Client: The target is [ribosomal protein bS18]-alanine N-acetyltransferase from Oceanospirillaceae: MAEARALSAADLTALCDFQTLCFDPPWSEALLRRQLQKPDGLNLGLYDGGELIAFALCSRLFDEAELLQIAVLPQRRREGLGRRLLEDMMSRLACDGCQRLLLEVRASNAAALSLYRILGMQEDGRRRGYYSSASGTEDALLMSKTFTG

The starting nanobody, numbered sequentially along its chain, is: QVQLVESGGGSVQAGGSLRLSCAASGRDFSDSSMAWFRQAPGKERENVAVIRYWLGRKYYAESVKGRFTISRDNAKNTVYLQMNSLKPEDTAVYYCAAIQRIPFPDGNSELEYYWGQGTQVTVSS

Predicted structure:
């Protein structure tokens, strides 16, 4: 079983391609470069046959880390890759003394919410009308997982 | 135009106290995390304290725990750092930061940091 590995500047082109393929709008190349260079960043990717198939971008501040972006190639979804990636990320954070992982997610994103709940994340709160949507605005759910220890 | 302006720095003898303020303008940061960083000569900038928008949680670097207190007044769009029992090793330029999560339509986000220009704190023995 391949483990997630840390992403670096060498992975920038693959990340840019992944962004353009999967997101509208994508993160810019400048933003991705900045994220990969941050000393407090934890950025993990899964490769299969030389192709980046999933990744997660995270930033740590003191005892808490924030998940900023997670994605799995559409044709590779439902293989448990998102779960695998987040489990590896949480394990690495806990090993480094981090106490919790935080994220914000659209209230309507049922697939992401299902994943986060399976991983033991709990809803801490909500930002009303934080995201734009076709019907006006949509709430963000604030979720966290506290690591044992 | 977003601006963060620190004030309250200065010189003080060891054991003394200072209170730093950071007034933000150009945008309301009540739903953002606010932080204080410092940089001593020849050293890397380090995070000193954060107050998260999330449940108002406060975190401190180990070197300042029990001596420094971060707080905020959302009505004034201002964050404070109360520094007590100051030591010469606390001498640094202190920077305020606003840490804003910028949402993307897909529900993911980036972190944008807004920085002040810094205020000097000098602690003499």
């Amino acid at each position: 079983m391949a483990e997630a590995r840390a992403l670096s500047a060498a992975d920038l082109t693959a990340l840019c391609d992944f962004q353009t393929l999967c997101f509208d709008p994508p993160w810019s190349e400048a933003l991705l470069r900045r994220q990969l260079q941050k000393p407090d960043g934890l950025n993990l990717g899964l490769y299969d046959g030389g192709e980046l198939i999933a990744f997660a971008l995270c930033s740590r501040l003191f005892d808490e880390a924030e998940l900023l972006q997670i994605a799995v190639l559409p044709q590779r979804r439902r293989e448990g890759l998102g779960r695998r990636l987040l489990e590896d990320m949480m394990s690495r954070l806990a090993c480094d003394g981090c106490q919790r992982l935080l994220l914000e997610v659209r209230a309507s994103n049922a697939a992401a919410l299902s994943l986060y709940r399976i991983l033991g994340m709990q809803e801490d709160g909500r930002r009303r009308g934080y995201y734009s949507s076709a019907s006006g605005t949509e709430d963000a759910l604030l979720m966290s997982k506290t690591f044992t220890g | 135009q977003v601006q963060l302006v620190e004030s309250g720095g200065g010189s003080v003898q060891a054991g003394g106290s200072l209170r730093l303020s950071c007034a933000a303008s150009g945008r309301d940061f009540s739903d953002s995390s606010m932080a204080w960083f410092r940089q001593a000569p020849g050293k890397e900038r380090e995070n000193v304290a954060v107050i998260r928008y999330w449940l108002g949680r406060k975190y401190y670097a180990e070197s300042v725990k029990g001596r420094f207190t971060i707080s905020r007044d959302n009505a004034k769009n201002t964050v404070y750092l109360q520094m007590n029992s100051l030591k010469p090793e606390d001498t640094a330029v202190y920077y305020c930061a606003a840490i804003q999560r910028i949402p993307f339509p897909d529900g993911n986000s980036e972190l944008e940091y807004y920085w002040g220009q810094g205020t000097q704190v000098t602690v003499s023995s």

Consultant: However plausible they seem, all structures and binding effects here are computed, not measured.

Client: Does the nanobody mutant with Trp54Asn and Leu55Phe lose affinity for the target?

Consultant: Yes, it is predicted to lose affinity. In CDR2, Trp54 lies against the target's Leu102, Leu103, Asp124, Leu142 and Met143, and hydrogen-bonds to Asp124. Asn54 only grazes the target, while Phe55 improves on leucine's faint contact with Asp124. Removing a large ring from a mostly hydrophobic patch probably costs affinity, though the two edits are not separated here.

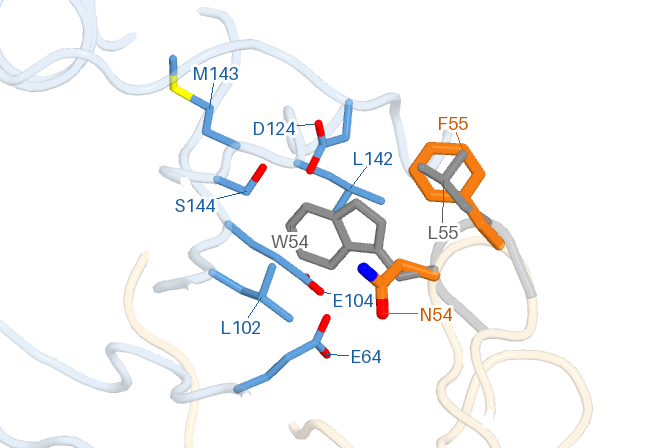
Trp54Asn and Leu55Phe near the target's Leu102, Asp124 and Leu142, with old side chains gray, new ones orange and target residues blue. In every panel, a dashed line is a polar contact in that particular model; the description keeps to bonds found in a majority of the models.

Client: Assess whether the Asp106Glu mutant is likely to gain or lose affinity.

Consultant: It is likely to lose affinity. Either acid at this CDR3 position rests against the target's Phe23. With glutamate, however, the binder's Arg101 loses its hydrogen bond to the backbone of target Leu67, and its Asn108 loses one to target Gln69. The extra methylene may unsettle the loop.

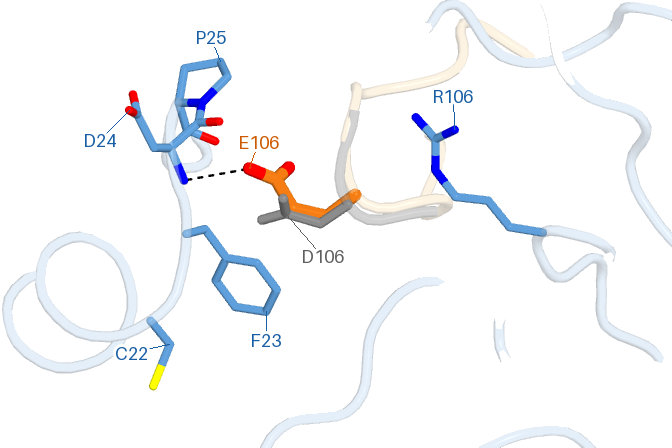
Asp106Glu beside the target's Phe23, Pro25 and Arg106.

Client: True or false: relative to the template, still the starting design, Trp54Phe with Phe104Met would favor binding.

Consultant: False; the pair is predicted to disfavor it. In the template, Trp54 covers the patch around target Leu102 and Leu142, and CDR3's Phe104 meets target Trp27. The mutant cannot be placed reliably on the target, so its contacts are unknown and neither edit can be singled out.

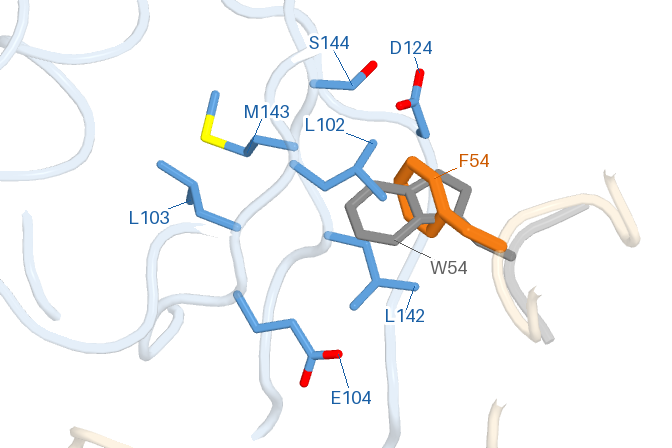
Trp54Phe near the target's Leu102, Asp124 and Leu142.

Client: After Leu55Tyr, does the binder bind more or less avidly?

Consultant: Less avidly, the prediction suggests. Tyrosine settles against the target's Asp124, which leucine only brushes. But the binder's Arg52 leaves target Leu102, and its Ser109 loses a backbone hydrogen bond with target Leu68. A bulkier residue here may disturb more than it adds.

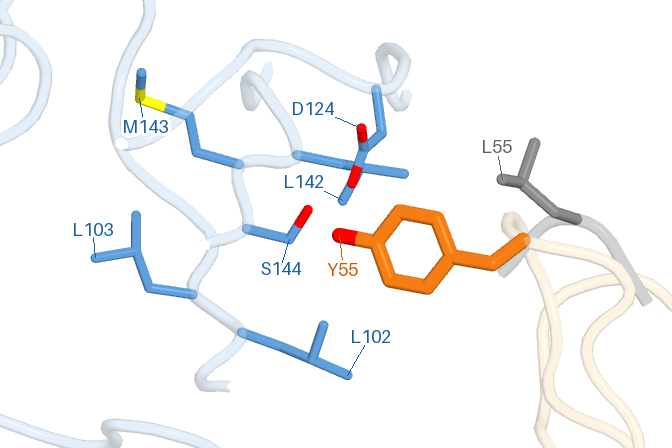
Leu55Tyr beside the target's Asp124, Leu142 and Met143.

Client: Does the mutant with Phe104Ile and Asp106Glu lose affinity?

Consultant: Yes, a loss is predicted. The original residues touch the target's Trp27 and Phe23, respectively, but the mutant's binding position is too uncertain to describe new contacts. Asp106Glu is unfavorable alone, so this says little about isoleucine.

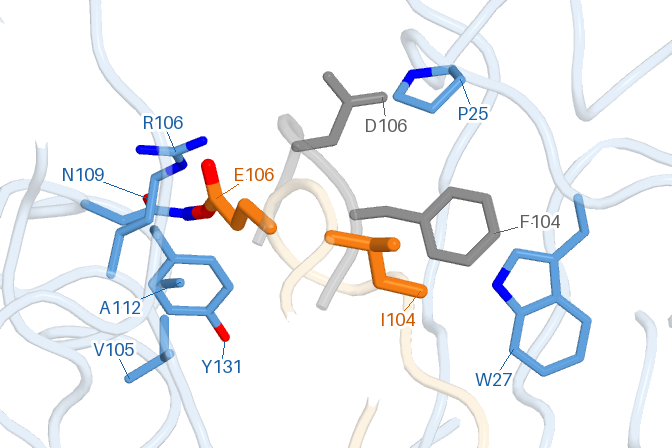
Asp106Glu and Phe104Ile, with the target's Pro25, Trp27 and Arg106.

Client: Is the Glu110Tyr mutant likely to gain or lose affinity?

Consultant: It is likely to gain a great deal, and it becomes the template. Both side chains lie against the target's Trp27 and Leu31, but an aromatic ring plausibly suits that greasy surface much better than a charged carboxylate. The binder's Phe104 now reaches target Leu31 too, and its Glu112 forms a salt bridge with target Arg34, although its Arg52 gives up some packing.

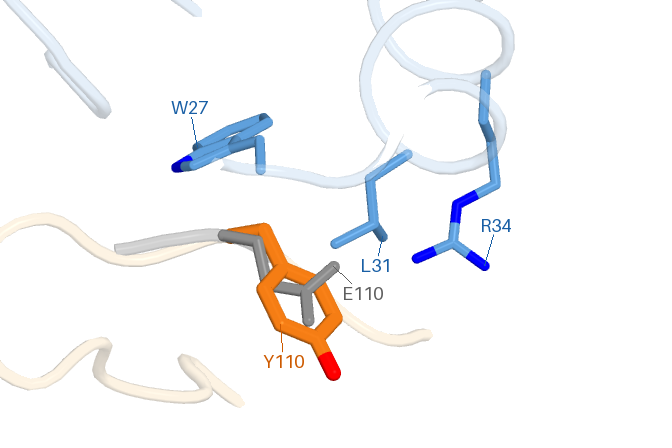
Glu110Tyr beside the target's Trp27, Leu31 and Arg34.

Client: True or false: relative to this new template, Arg101Glu with Phe104Tyr would favor binding.

Consultant: False; binding is predicted to be much weaker. In CDR3, Arg101 forms salt bridges with the target's Glu66 and Glu104. Glu101 puts a negative charge beside both, despite pairing with target Arg127. Tyr104 keeps the target's Pro25 and Trp27 but trades Leu31 for Pro26. Charge repulsion is the likeliest cause, though the tyrosine may contribute.

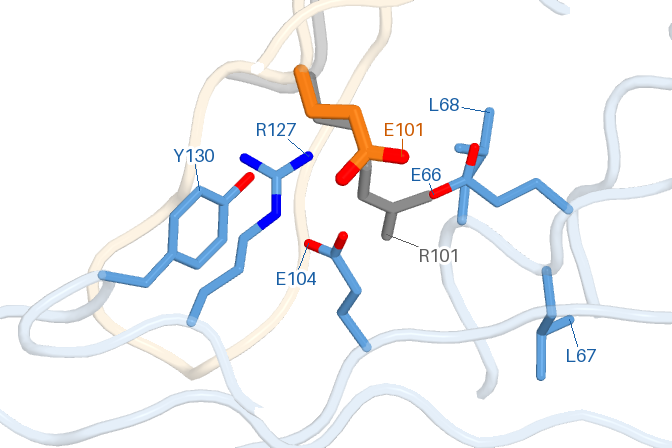
Arg101Glu among the target's Glu66, Glu104 and Arg127.

Client: After Pro105Gly, does the binder hold on more or less avidly?

Consultant: Less avidly, as modelled. Pro105 sits against the target's Pro25 and makes a backbone hydrogen bond to its Arg106, whereas glycine hardly reaches either. The binder's Asp106 gains a salt bridge with that arginine, but its Pro103, Phe104 and Asp106 each lose a packing contact. Proline's stiffness probably helps shape CDR3.

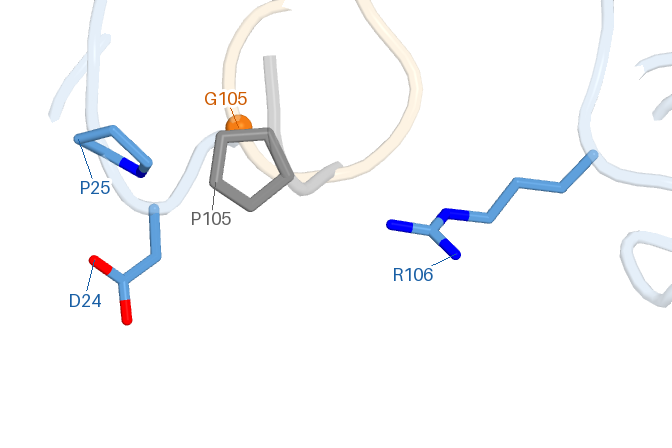
Pro105Gly near the target's Asp24, Pro25 and Arg106.

Client: Does the Gly107Leu mutant lose affinity?

Consultant: Yes, the predicted loss is large. The backbone of Gly107 hydrogen-bonds to the target's Tyr131. Leucine loses that bond and lodges against target Ile70 and Tyr116, while the binder's Phe104 leaves target Trp27 and Leu31. The loop apparently has to rearrange to accommodate a side chain here.

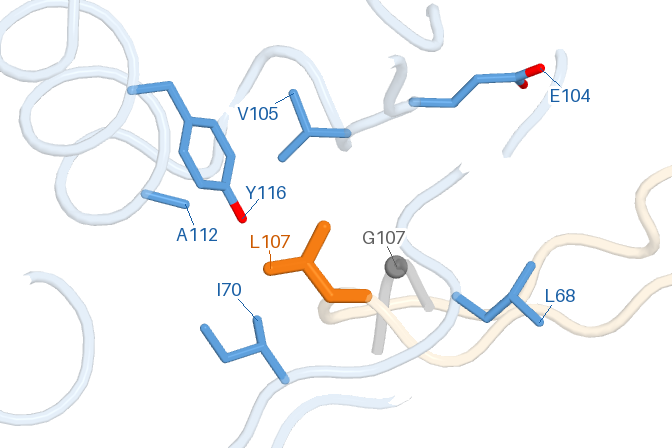
Gly107Leu near the target's Ile70 and Tyr116, with the old binder laid onto the new pose.

Client: Assess whether Phe104Met with Asn108Ser is likely to gain or lose affinity.

Consultant: It is likely to gain affinity, and both edits join Tyr110 in the template. Met104 keeps only the target's Trp27, where phenylalanine also reaches Pro25 and Leu31. Ser108 retains asparagine's hydrogen bond to Trp27 and contact with target Gln69, and adds packing against Trp27. The binder's Asp106 also gains a hydrogen bond to Gln69. The smaller serine may let the loop sit closer, but neither edit can take the credit alone.

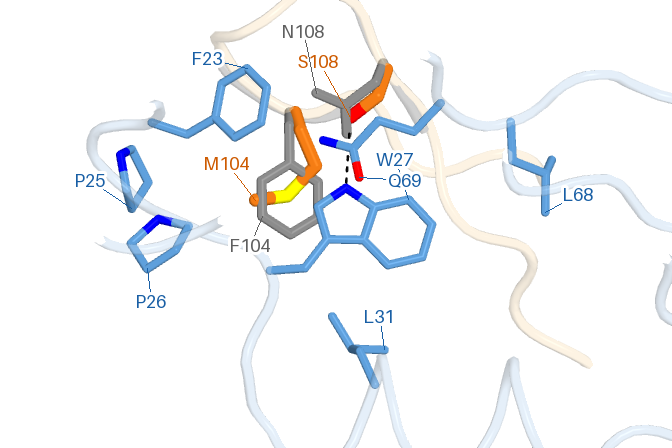
Phe104Met and Asn108Ser around the target's Pro25, Trp27 and Gln69.

Client: True or false: relative to that template, Asp31Lys with Gly107Val would favor binding.

Consultant: False; the pair is expected to disfavor it strongly. In CDR1, Lys31 keeps aspartate's backbone hydrogen bond to the target's Arg127. Val107 touches target Arg106 but loses glycine's bond to target Tyr131, and the binder's Arg101 loses its salt bridge with target Glu104. The resemblance to Gly107Leu points toward valine, though a lysine near Arg127 could also hurt.

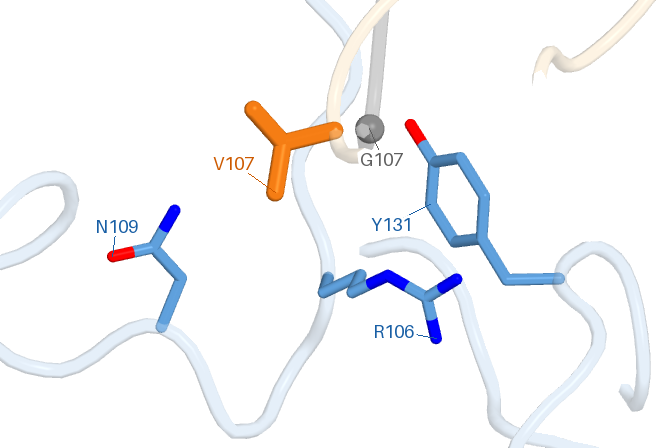
Gly107Val near the target's Arg106, Asn109 and Tyr131.

Client: After Tyr110Phe, is binding more or less avid?

Consultant: Apparently neither; predicted binding looks about the same, and the template keeps tyrosine. Phenylalanine rests on the same target residues, Trp27 and Leu31, so the hydroxyl seems dispensable.

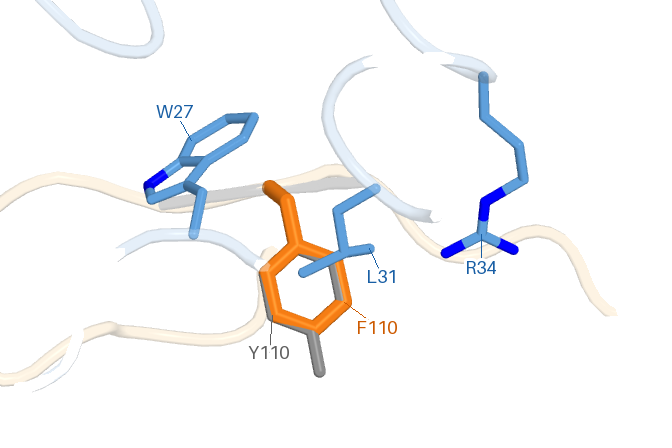
Tyr110Phe beside the target's Trp27, Leu31 and Arg34.

Client: Does the Ser108Thr mutant lose affinity?

Consultant: Yes, in the prediction it does. Threonine keeps the hydrogen bond to the target's Trp27 and the contact with its Gln69, but no longer nestles against Trp27. Its extra methyl group may prevent the close fit that serine achieves.

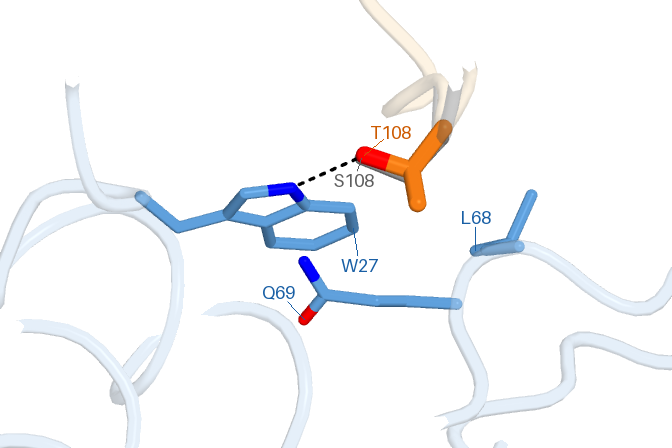
Ser108Thr among the target's Trp27, Leu68 and Gln69.

Client: Is the Tyr110Leu mutant likely to gain or lose affinity?

Consultant: It is likely to lose affinity. Leucine still touches the target's Trp27 and Leu31, and the binder's Asp31 even gains a salt bridge with target Arg127, so the contacts do not explain the loss. Since tyrosine and phenylalanine fare better than leucine or glutamate, I infer that a broad, flat ring matters beyond hydrophobicity alone.

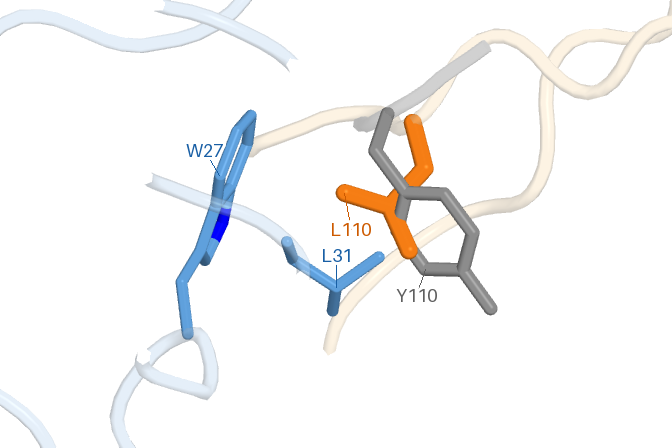
Tyr110Leu against the target's Trp27 and Leu31.

Client: True or false: relative to the template, Asp31Glu would favor binding.

Consultant: False; predicted binding is essentially unaffected, and aspartate stays. Glutamate keeps the backbone hydrogen bond to the target's Arg127 and adds a salt bridge with it. The cost of stripping water from both charges may cancel the benefit.

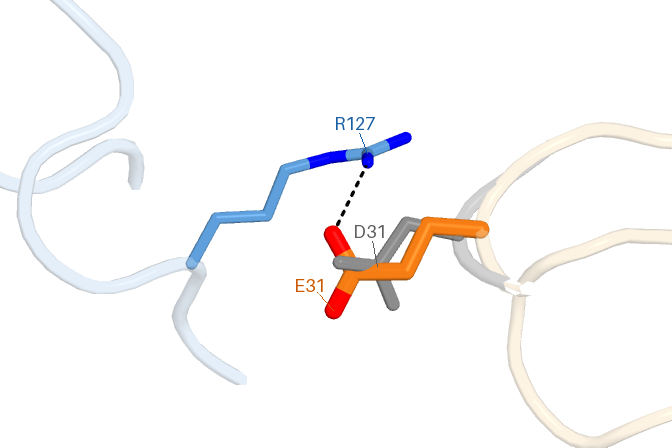
Asp31Glu beside the target's Arg127.

Client: Which design comes out best overall?

Consultant: The template carrying Phe104Met, Asn108Ser and Glu110Tyr. Its interface is modelled with confidence, and it is predicted to bind far better than the starting design: QVQLVESGGGSVQAGGSLRLSCAASGRDFSDSSMAWFRQAPGKERENVAVIRYWLGRKYYAESVKGRFTISRDNAKNTVYLQMNSLKPEDTAVYYCAAIQRIPMPDGSSYLEYYWGQGTQVTVSS

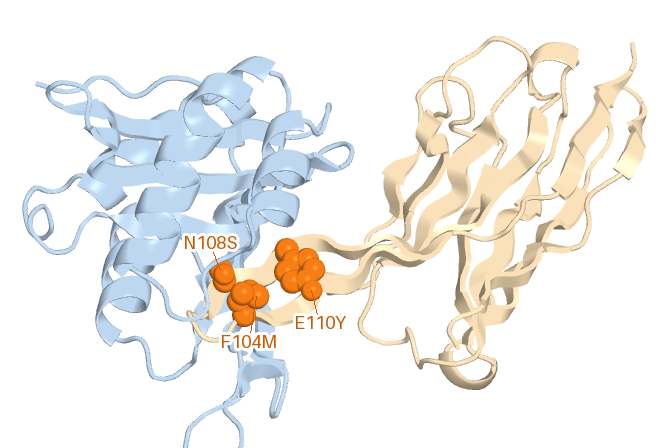
The whole final complex, with the target pale blue, the binder pale orange and the side chains that differ from the start as orange spheres.

Client: What does this target want from a binder?

Consultant: The predictions favor an aromatic ring at binder position 110, tyrosine or phenylalanine, over the target's Trp27 and Leu31. They also favor positive charge facing its acidic strand residues: Arg101 pairs with target Glu66 and Glu104, while Arg52 and Arg57 pair with target Glu64.

CDR3 appears to need a precise shape, with proline at 105, aspartate at 106 and glycine at 107. A small hydrogen-bonding serine at 108, together with methionine at 104, suits the surface around target Trp27. In CDR2, the models support keeping Trp54 by target Asp124 and Leu142, although it is never changed alone. The binder's Val50 and Tyr59 also cover target Phe62, but no edit tests them. Binder position 31 accepts either acid.

The predictions argue most strongly against leucine or valine at 107 and an acid at 101, with the last two seen only alongside other edits. They also disfavor aromatics at 55, glycine at 105, glutamate at 106, threonine at 108, and leucine or glutamate at 110.